# Side Chains at the Surface of a CopG Family Regulator

The target is a CopG family transcriptional regulator, and the sequence shown may be one domain of it.

Target sequence: MGEQQKALVAQPRPKGGETEKITINLGPVDLGQIDLLVEEGFYSNRTDLIRTAIRNQLAIHAQAVSETVTRRALVLGLQHFSRQDLEAAQAAHQRLDIHVLGLASIASDVTPELALATIESIVVLGAFHASAAVKAALAGRIR

Starting binder, a 70-residue minibinder: SRTMLDSYEEYFYFLMSLAENDEEVEFGIAFYLGNLPQFKQIAKKEEPDFNEEEAEKSIKKMIEEYRASR

The predicted pose of the binder on its target:
Amino acid sequence: MGEQQKALVAQPRPKGGETEKITINLGPVDLGQIDLLVEEGFYSNRTDLIRTAIRNQLAIHAQAVSETVTRRALVLGLQHFSRQDLEAAQAAHQRLDIHVLGLASIASDVTPELALATIESIVVLGAFHASAAVKAALAGRIR
Amino acid sequence: SRTMLDSYEEYFYFLMSLAENDEEVEFGIAFYLGNLPQFKQIAKKEEPDFNEEEAEKSIKKMIEEYRASR
């Protein structure tokens, strides 16, 4: 039994732009199920399963990922904007372009005026959570 | 009106709308559940009444019902 269960560590590979190593921690139930599938021959090793799962998930979102990557500032999953985040942007005279594939949320204590002062555009594929007043104020900037 | 949990469940159905087969449904569910720890942190900050156990139960029930409806 190897001691690979605490973290996935790719074996050394040629360095450069071909691949990069990431390290993740998985719980024992998930690792057990992964190892069973590898032992049964569905996948060559843990890495094969994980890379396949990532490719399949990216394929699920392929159109949105492609469009978001060309615009930069891709956020996959969850992005939350607090009142402090927006106040900091306002103080810095900066306006935000929000691009999320997943759930974007604006804190309930953000006023329509603060949102208008700090948010230039919103592109959300998924769900957008904000107060009704903020959504109404930003309606012309939601694409 | 809408809670953080309502929005997070809306996001689930968006992910399911992207899936074209059962394999993609299951990977979508895994990705969704991978977001859950971060979602709970946000929801606790935004909603003082947020109950993690009730939210997890609601999410589990939603996923079970979705699988049964396919």

Every structure here is computed, and each change in binding is likewise a prediction, not a measurement.

## Leu78, Leu103 and His129 on the target

What happens if a large aromatic side chain in the middle of the binder's helix 2 becomes a small polar one? The mutation is F39N, which puts an amide where Phe39 has a ring.

Result: predicted affinity decreases sharply, and the parent sequence stays as it is. In the parent, Phe39 only grazes the target's Leu78 and Leu103, two strand residues. With Asn39, the model no longer settles on a reliable way of docking, so there are no new contacts to compare. A likely reason is that a polar amide is a poor neighbor for two leucines, even where the touch is light.

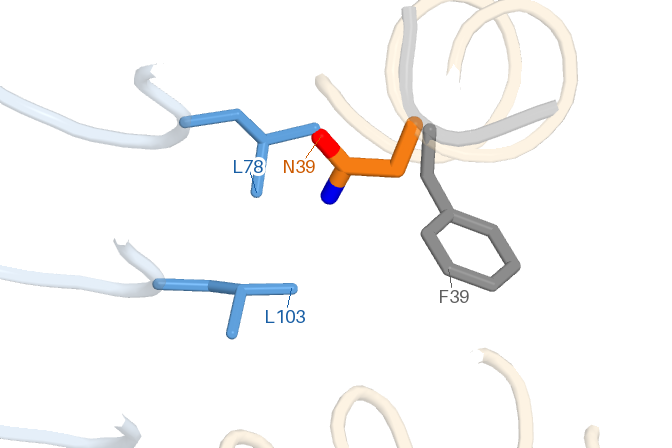
Close-up of F39N laid onto the earlier design's pose, with the old side chain in gray, the new one in orange and the target's Leu78 and Leu103 in blue. In every panel, a dashed line is a polar contact in that particular model; a bond that most other predictions lack is treated as absent in the text.

Does a tyrosine near the start of helix 1 need its hydroxyl? The mutation Y8F keeps the ring and removes only that one polar group.

Result: predicted binding is reduced, so Tyr8 stays. Tyr8 in the parent rests against the target's Leu78 and Leu103. Phe8 keeps the contact with Leu78 but loses the one with Leu103, and the whole binder shifts in the model. Perhaps the hydroxyl helps hold the ring in place, though the contacts alone do not show how.

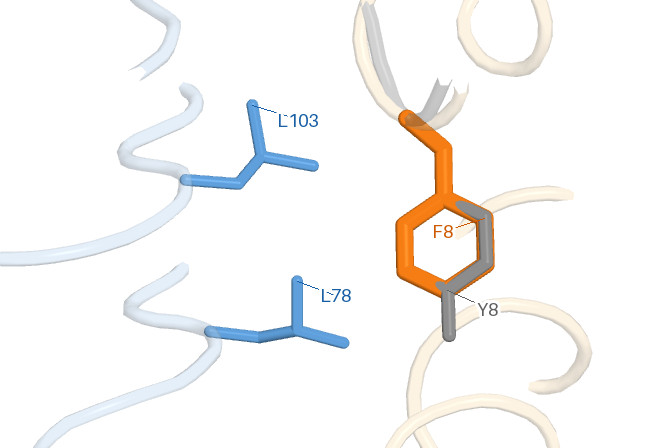
Close-up of Y8F, with the old binder laid onto the new pose and the target's Leu78 and Leu103 drawn.

One position earlier on helix 1 sits a small serine. What does a bulky aromatic do there? The mutation is S7Y.

Result: predicted affinity increases by a large margin, and S7Y is carried forward into the parent sequence. Ser7 makes a hydrogen bond to the target's His129 and lies against it. Tyr7 gives up that hydrogen bond, but it covers both His129 and its strand neighbor Phe128. The pose moves too: Glu46 gains contacts with Ser108 and His129, while Met4 leaves Ser105 and Tyr8 loses its hold on Leu78 and Leu103. The probable gain is aromatic surface against two ringed target residues, worth more here than one small polar link.

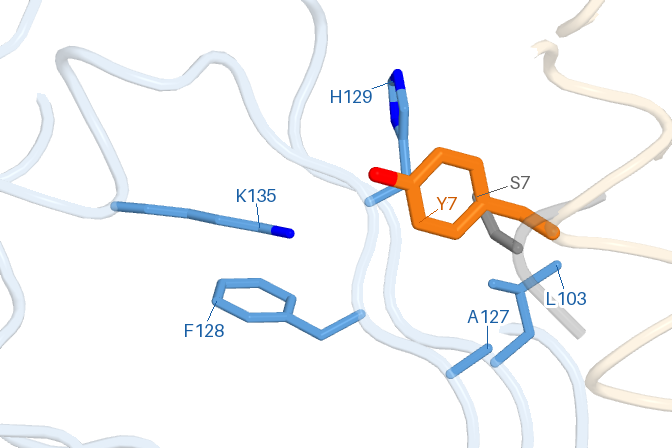
Close-up of S7Y, with the target's Leu103, Ala127, Phe128, His129 and Lys135 drawn.

## Helix 2 near its start, and the tip of helix 1

Asparagine and aspartate are nearly the same size, but only aspartate carries a negative charge. Does that matter at position 35, early in helix 2? The mutation is N35D.

Result: the change is expected to help, and N35D joins the parent sequence. Asn35 lies against the target's Leu78. Asp35 keeps that contact and adds a hydrogen bond to the backbone of Leu78, while the pose shifts. The charged side chain may simply be a stronger hydrogen-bonding partner for the exposed backbone.

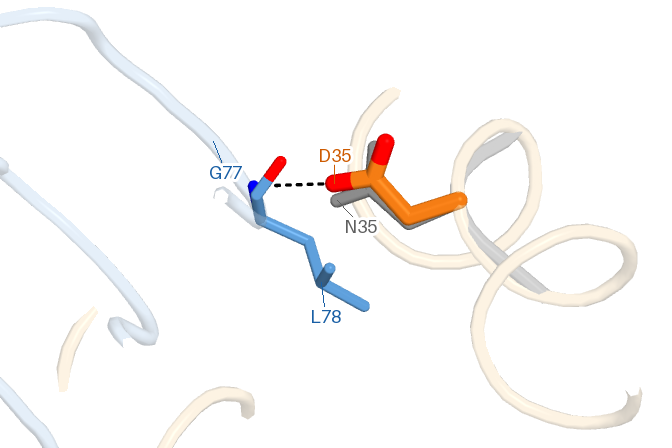
Close-up of N35D, with the old binder laid onto the new pose and the target's Gly77 and Leu78 drawn.

Near the tip of helix 1, could a long charged side chain do the work of a long nonpolar one? The mutation M4K asks for exactly that exchange.

Result: predicted affinity drops heavily, and Met4 is kept. Met4 packs against the target's His129. Lys4 still does, and it also forms hydrogen bonds to Ser105 and His129. Elsewhere, Tyr7 gains a hydrogen bond to Lys135 and Glu46 gains one to His80, but Glu46 loses its hydrogen bond to Ser108 and its packing on Ser108 and His129. More hydrogen bonds, then, do not guarantee a better prediction. One plausible cost is placing a positive charge where a nonpolar side chain had been.

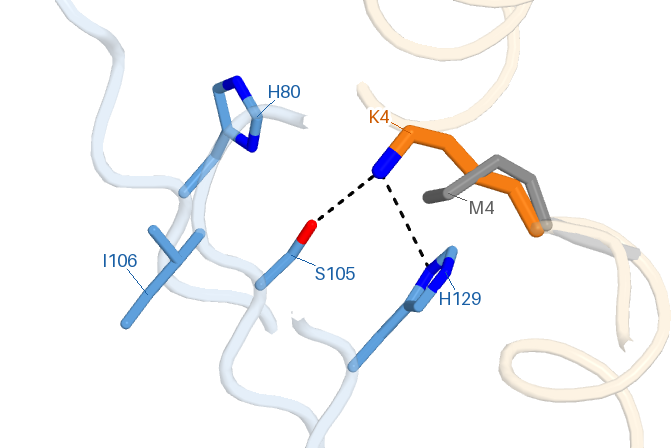
Close-up of M4K, with the old binder laid onto the new pose and the target's His80, Ser105, Ile106 and His129 drawn.

What if the altered residue is on helix 2 but does not steadily meet the target? The mutation Q41E adds a negative charge at such a place.

Result: predicted binding is essentially unchanged, and the parent sequence keeps Gln41. Neither Gln41 nor Glu41 has a lasting contact with the target, although the pose shifts somewhat. With no partner across the interface, the added charge probably has little to act on.

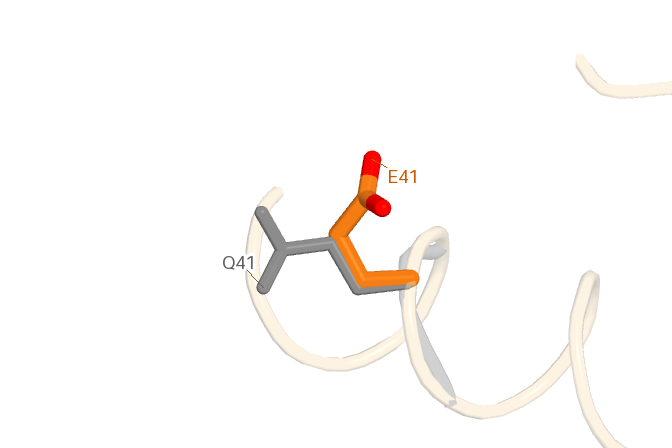
Close-up of Q41E, with the old binder laid onto the new pose and no target residue close enough to be drawn.

## The strand leucines again

Position 8 on helix 1 returns, this time with a charged side chain. Can arginine, long and positive, stand in for tyrosine? The mutation is Y8R.

Result: this mutant is expected to hurt binding badly, and Tyr8 remains. In the current parent, Tyr8 has only a light touch on the target's Leu103. Once Arg8 replaces it, the model gives no dependable docked arrangement. Taken with the milder loss from Y8F, this suggests that the ring matters as well as the hydroxyl, and that a positive charge suits this leucine-lined spot poorly.

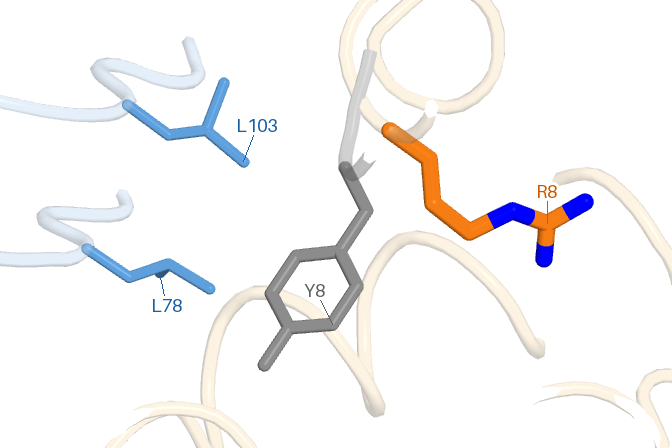
Close-up of Y8R laid onto the earlier design's pose, with the target's Leu78 and Leu103 drawn.

Back on helix 2, what does position 39 make of a side chain that is nonpolar, like phenylalanine, but flexible and without a ring? The mutation is F39M.

Result: predicted binding is improved, and F39M is carried forward. The direct contact hardly explains it, since Phe39 and Met39 both just brush the target's Leu78. Around them, Tyr8 regains its packing on Leu103 and Tyr11 gains packing on Leu78, while Asp35 loses its hydrogen bond to the Leu78 backbone and Glu46 leaves Ala107. Perhaps the more flexible methionine lets its neighbors settle better. Set beside F39N, the result fits a position that accepts nonpolar side chains.

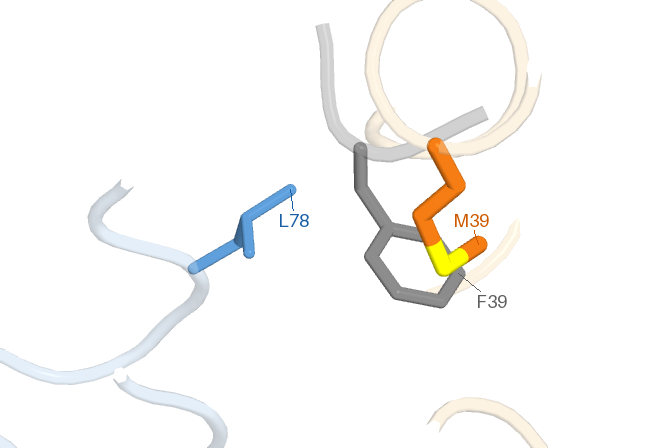
Close-up of F39M, with the target's Leu78 drawn.

## Helix 1 from Met4 to Tyr11

An aromatic ring serves well at position 7. Would one serve as well at position 4, three residues earlier? The mutation is M4F.

Result: predicted affinity falls steeply, and Met4 stays. Phe4 actually touches more of the target, reaching Leu103 and Ser105 as well as the His129 that Met4 already covers. Asp35 also recovers its hydrogen bond to the Leu78 backbone. Against that, the pose shifts, Tyr11 loses Leu78, Leu18 loses Leu101 and Glu46 loses its packing on Ser108. The stiff, bulky ring may improve its own surroundings at the expense of the rest of the interface.

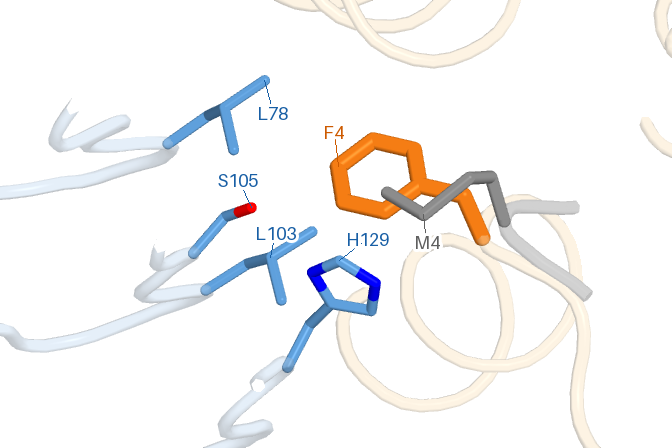
Close-up of M4F, with the target's Leu78, Leu103, Ser105 and His129 drawn.

Further along helix 1, can a plain nonpolar side chain replace a tyrosine? The mutation is Y11L.

Result: the prediction worsens greatly, and Tyr11 is retained. Tyr11 packs against the target's Gly77, Leu78, Gly102 and Leu103. Leu11 keeps three of these and loses Leu78. There are gains nearby, with Tyr7 reaching Leu103 and Leu15 reaching Leu76, but Tyr7 leaves Phe128, Leu18 leaves Leu101 and Ile42 leaves Leu78. Leucine is nonpolar but smaller than tyrosine, and probably fills this space less fully.

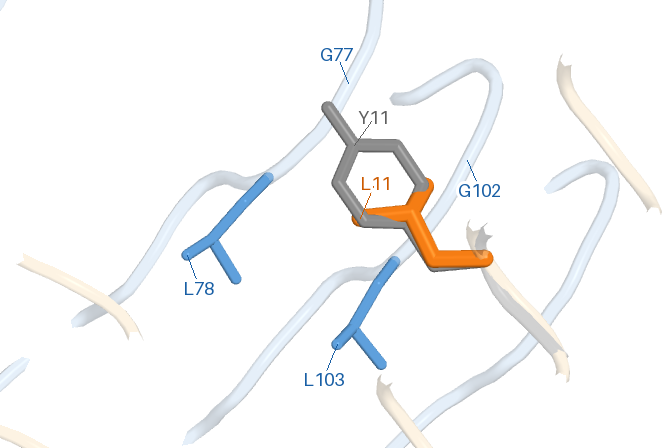
Close-up of Y11L, with the old binder laid onto the new pose and the target's Gly77, Leu78, Gly102 and Leu103 drawn.

If position 4 is offered a nonpolar side chain close to methionine in size, but branched, is the difference noticeable? The mutation is M4L.

Result: predicted affinity decreases, though less than with lysine or phenylalanine, and the parent sequence is unchanged. Both Met4 and Leu4 pack on the target's His129. The pose shifts, however: Ile42 loses Leu78, and Glu46 trades its packing on His129 for packing on Ala107. A branched side chain may not fit as easily as methionine's slim, flexible one.

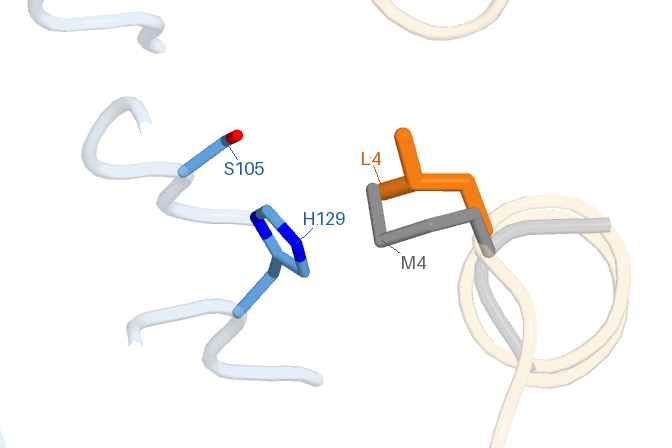
Close-up of M4L, with the target's Ser105 and His129 drawn.

## The far half of helix 2

Glutamate and glutamine have almost the same shape, but glutamine has no charge. How much rests on that charge at position 46? The mutation is E46Q.

Result: predicted binding is strongly reduced, and Glu46 is kept. Glu46 forms hydrogen bonds to the target's Ser108, both side chain and backbone, and packs on Ser108 and His129. With Gln46, no trustworthy pose emerges. As size barely changes, the missing negative charge is the likeliest cause.

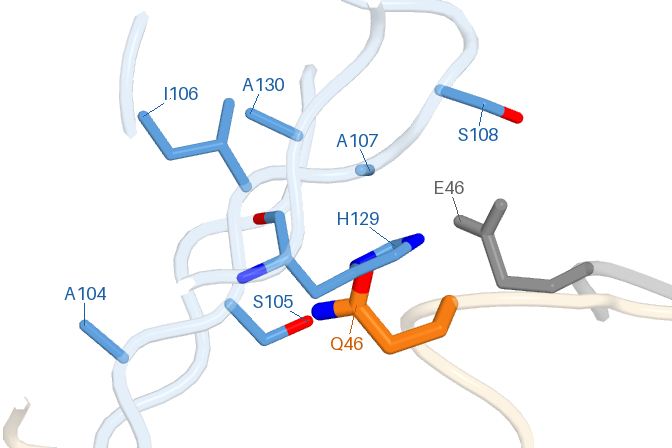
Close-up of E46Q laid onto the earlier design's pose, with the target's Ala104, Ser105, Ile106, Ala107, Ser108, His129 and Ala130 drawn.

One turn back along helix 2, what if a nonpolar side chain is swapped for one of similar shape that carries a hydroxyl? The mutation is I42T.

Result: this is expected to hurt a great deal, and Ile42 stays. Ile42 packs on the target's Leu78 and His80, two strand residues. Thr42 leaves the model without a docking it can support. Threonine is smaller and more polar, so it presumably offers Leu78 a weaker nonpolar partner.

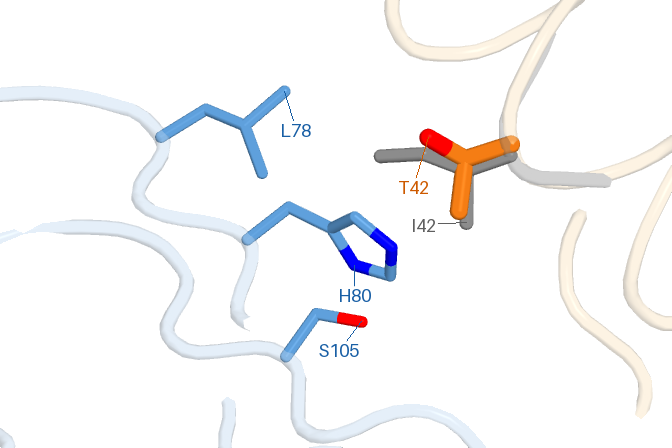
Close-up of I42T laid onto the earlier design's pose, with the target's Leu78, His80 and Ser105 drawn.

## Tyr7, and helix 2 against Leu76 to Leu78

With S7Y and the later changes in place, does the tyrosine at position 7 still matter? The mutation Y7S puts the original serine back.

Result: predicted affinity drops by a large margin, and Tyr7 is retained. Ser7 recovers its hydrogen bond to the target's His129 and still packs there, but the contact with Phe128 is gone. The pose shifts, and Tyr11 loses Leu78, Leu18 loses Leu101 and Phe31 loses Leu76. Position 7 has now been tested in both directions, and each time the broad aromatic side chain is favored over the small polar one.

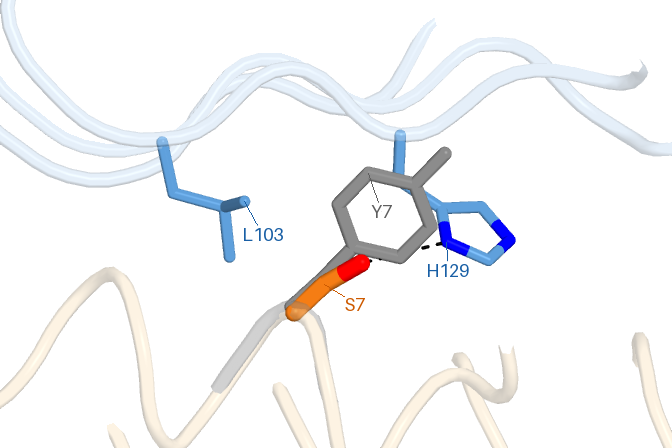
Close-up of Y7S, with the old binder laid onto the new pose and the target's Leu103 and His129 drawn.

Gln38, on helix 2, is a polar residue facing a leucine. Would a nonpolar side chain of similar length be a better match? The mutation is Q38M.

Result: it is expected to be much worse, and Gln38 is kept. Gln38 and Met38 both pack on the target's Leu78, so the direct contact does not explain the fall. What does change is the pose, with Leu18 losing Leu101 and Phe31 losing Leu76. Why one methionine should disturb these is not clear from the contacts.

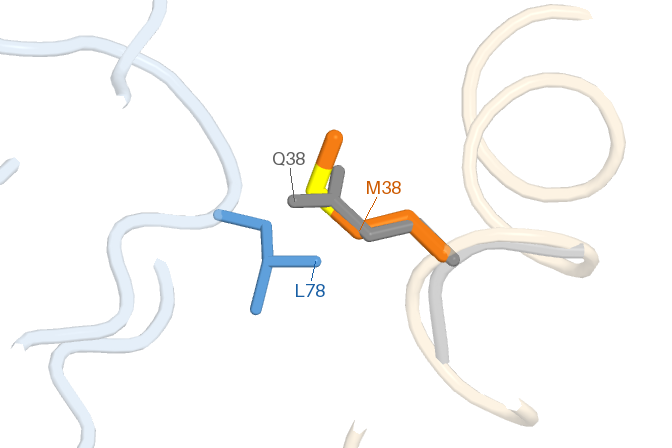
Close-up of Q38M, with the old binder laid onto the new pose and the target's Leu78 drawn.

Near the beginning of helix 2, can leucine take over from phenylalanine? The mutation F31L stays nonpolar but gives up the ring.

Result: predicted binding is much reduced, and Phe31 remains. Phe31 packs on the target's Leu76 and Gly77, both in a loop. For the Leu31 mutant, the modelled docking is too uncertain to interpret. The aromatic ring probably covers this loop more broadly than leucine can.

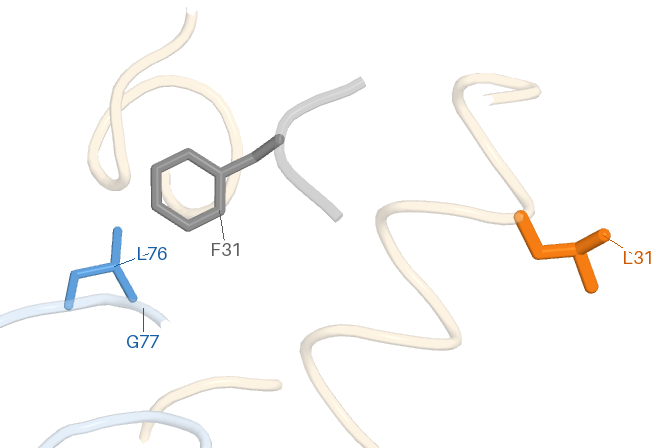
Close-up of F31L laid onto the earlier design's pose, with the target's Leu76 and Gly77 drawn.

## Tyr11 beside Gly77 and Gly102

Leucine at position 11 is nonpolar. What about a side chain that is polar but has no ring? The mutation is Y11Q.

Result: predicted affinity decreases severely, and Tyr11 stays. The parent's contacts with the target's Gly77, Leu78, Gly102 and Leu103 have no reliable counterpart, because the docked pose itself becomes doubtful. Polarity without the ring is apparently not enough among these glycines and leucines.

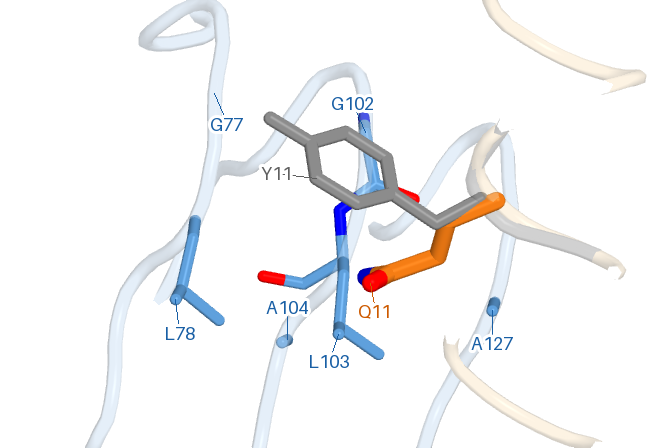
Close-up of Y11Q laid onto the earlier design's pose, with the target's Gly77, Leu78, Gly102, Leu103, Ala104 and Ala127 drawn.

Then is the ring enough without the polarity? The mutation Y11F removes only the hydroxyl from Tyr11.

Result: the computed binding is again far weaker, and the parent sequence keeps its tyrosine. Phe11 still packs on the target's Gly77, Gly102 and Leu103, but the contact with Leu78 is lost, as is Leu18's with Leu101. The hydroxyl therefore seems to matter, although no hydrogen bond from it to the target appears in the model.

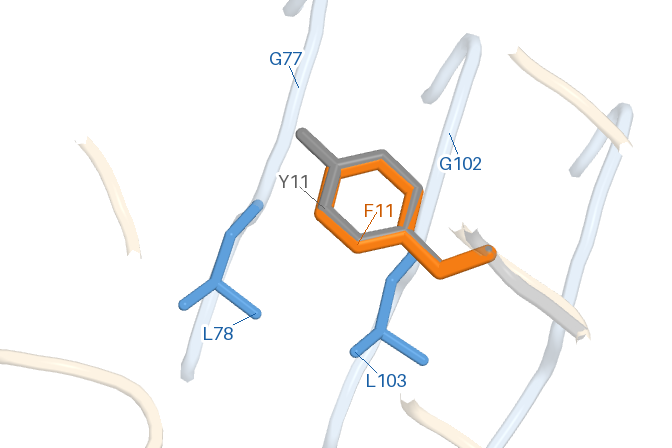
Close-up of Y11F, with the old binder laid onto the new pose and the target's Gly77, Leu78, Gly102 and Leu103 drawn.

The best design overall is the starting sequence with S7Y, N35D and F39M, and its predicted affinity is far higher than the starting design's.

Final binder sequence: SRTMLDYYEEYFYFLMSLAENDEEVEFGIAFYLGDLPQMKQIAKKEEPDFNEEEAEKSIKKMIEEYRASR

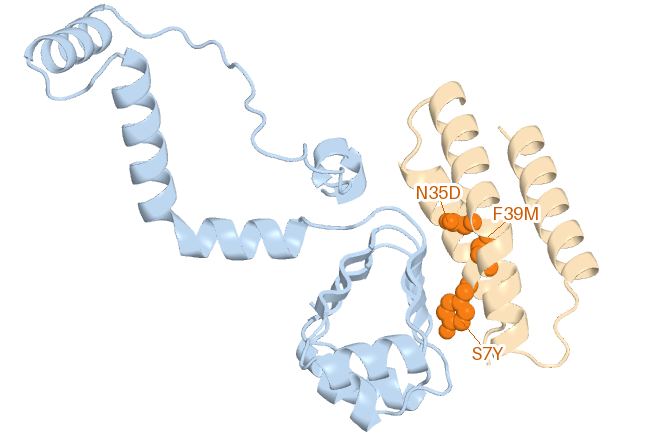
The whole final complex, with the target in pale blue, the binder in pale orange and the side chains that differ from the start as orange spheres.

## What this target wants from a binder

The predictions favor two helices that share the work. On helix 1, position 7 wants a broad aromatic side chain over Phe128 and His129. Positions 8 and 11 want tyrosine itself: losing the hydroxyl is predicted to hurt at both, and losing the ring to hurt badly. Position 4 favors methionine, with leucine a weaker substitute and lysine or phenylalanine poorer still.

On helix 2, Phe31 covers the loop at Leu76 and Gly77, and Ile42 gives Leu78 and His80 a nonpolar partner. Glu46 needs its negative charge beside Ser108 and His129. Aspartate is preferred to asparagine at position 35, but its hydrogen bond to the Leu78 backbone is absent from the final model, so the reason stays open. Position 39 favors methionine over phenylalanine and does poorly with asparagine. Gln38 is best left alone, for reasons the contacts do not reveal.

What should a designer avoid? Chiefly, polar or charged replacements where a nonpolar or aromatic side chain meets the strand leucines, and any assumption that more contacts at one residue mean better binding. M4K and M4F both gain local contacts, yet both are predicted to bind far less well.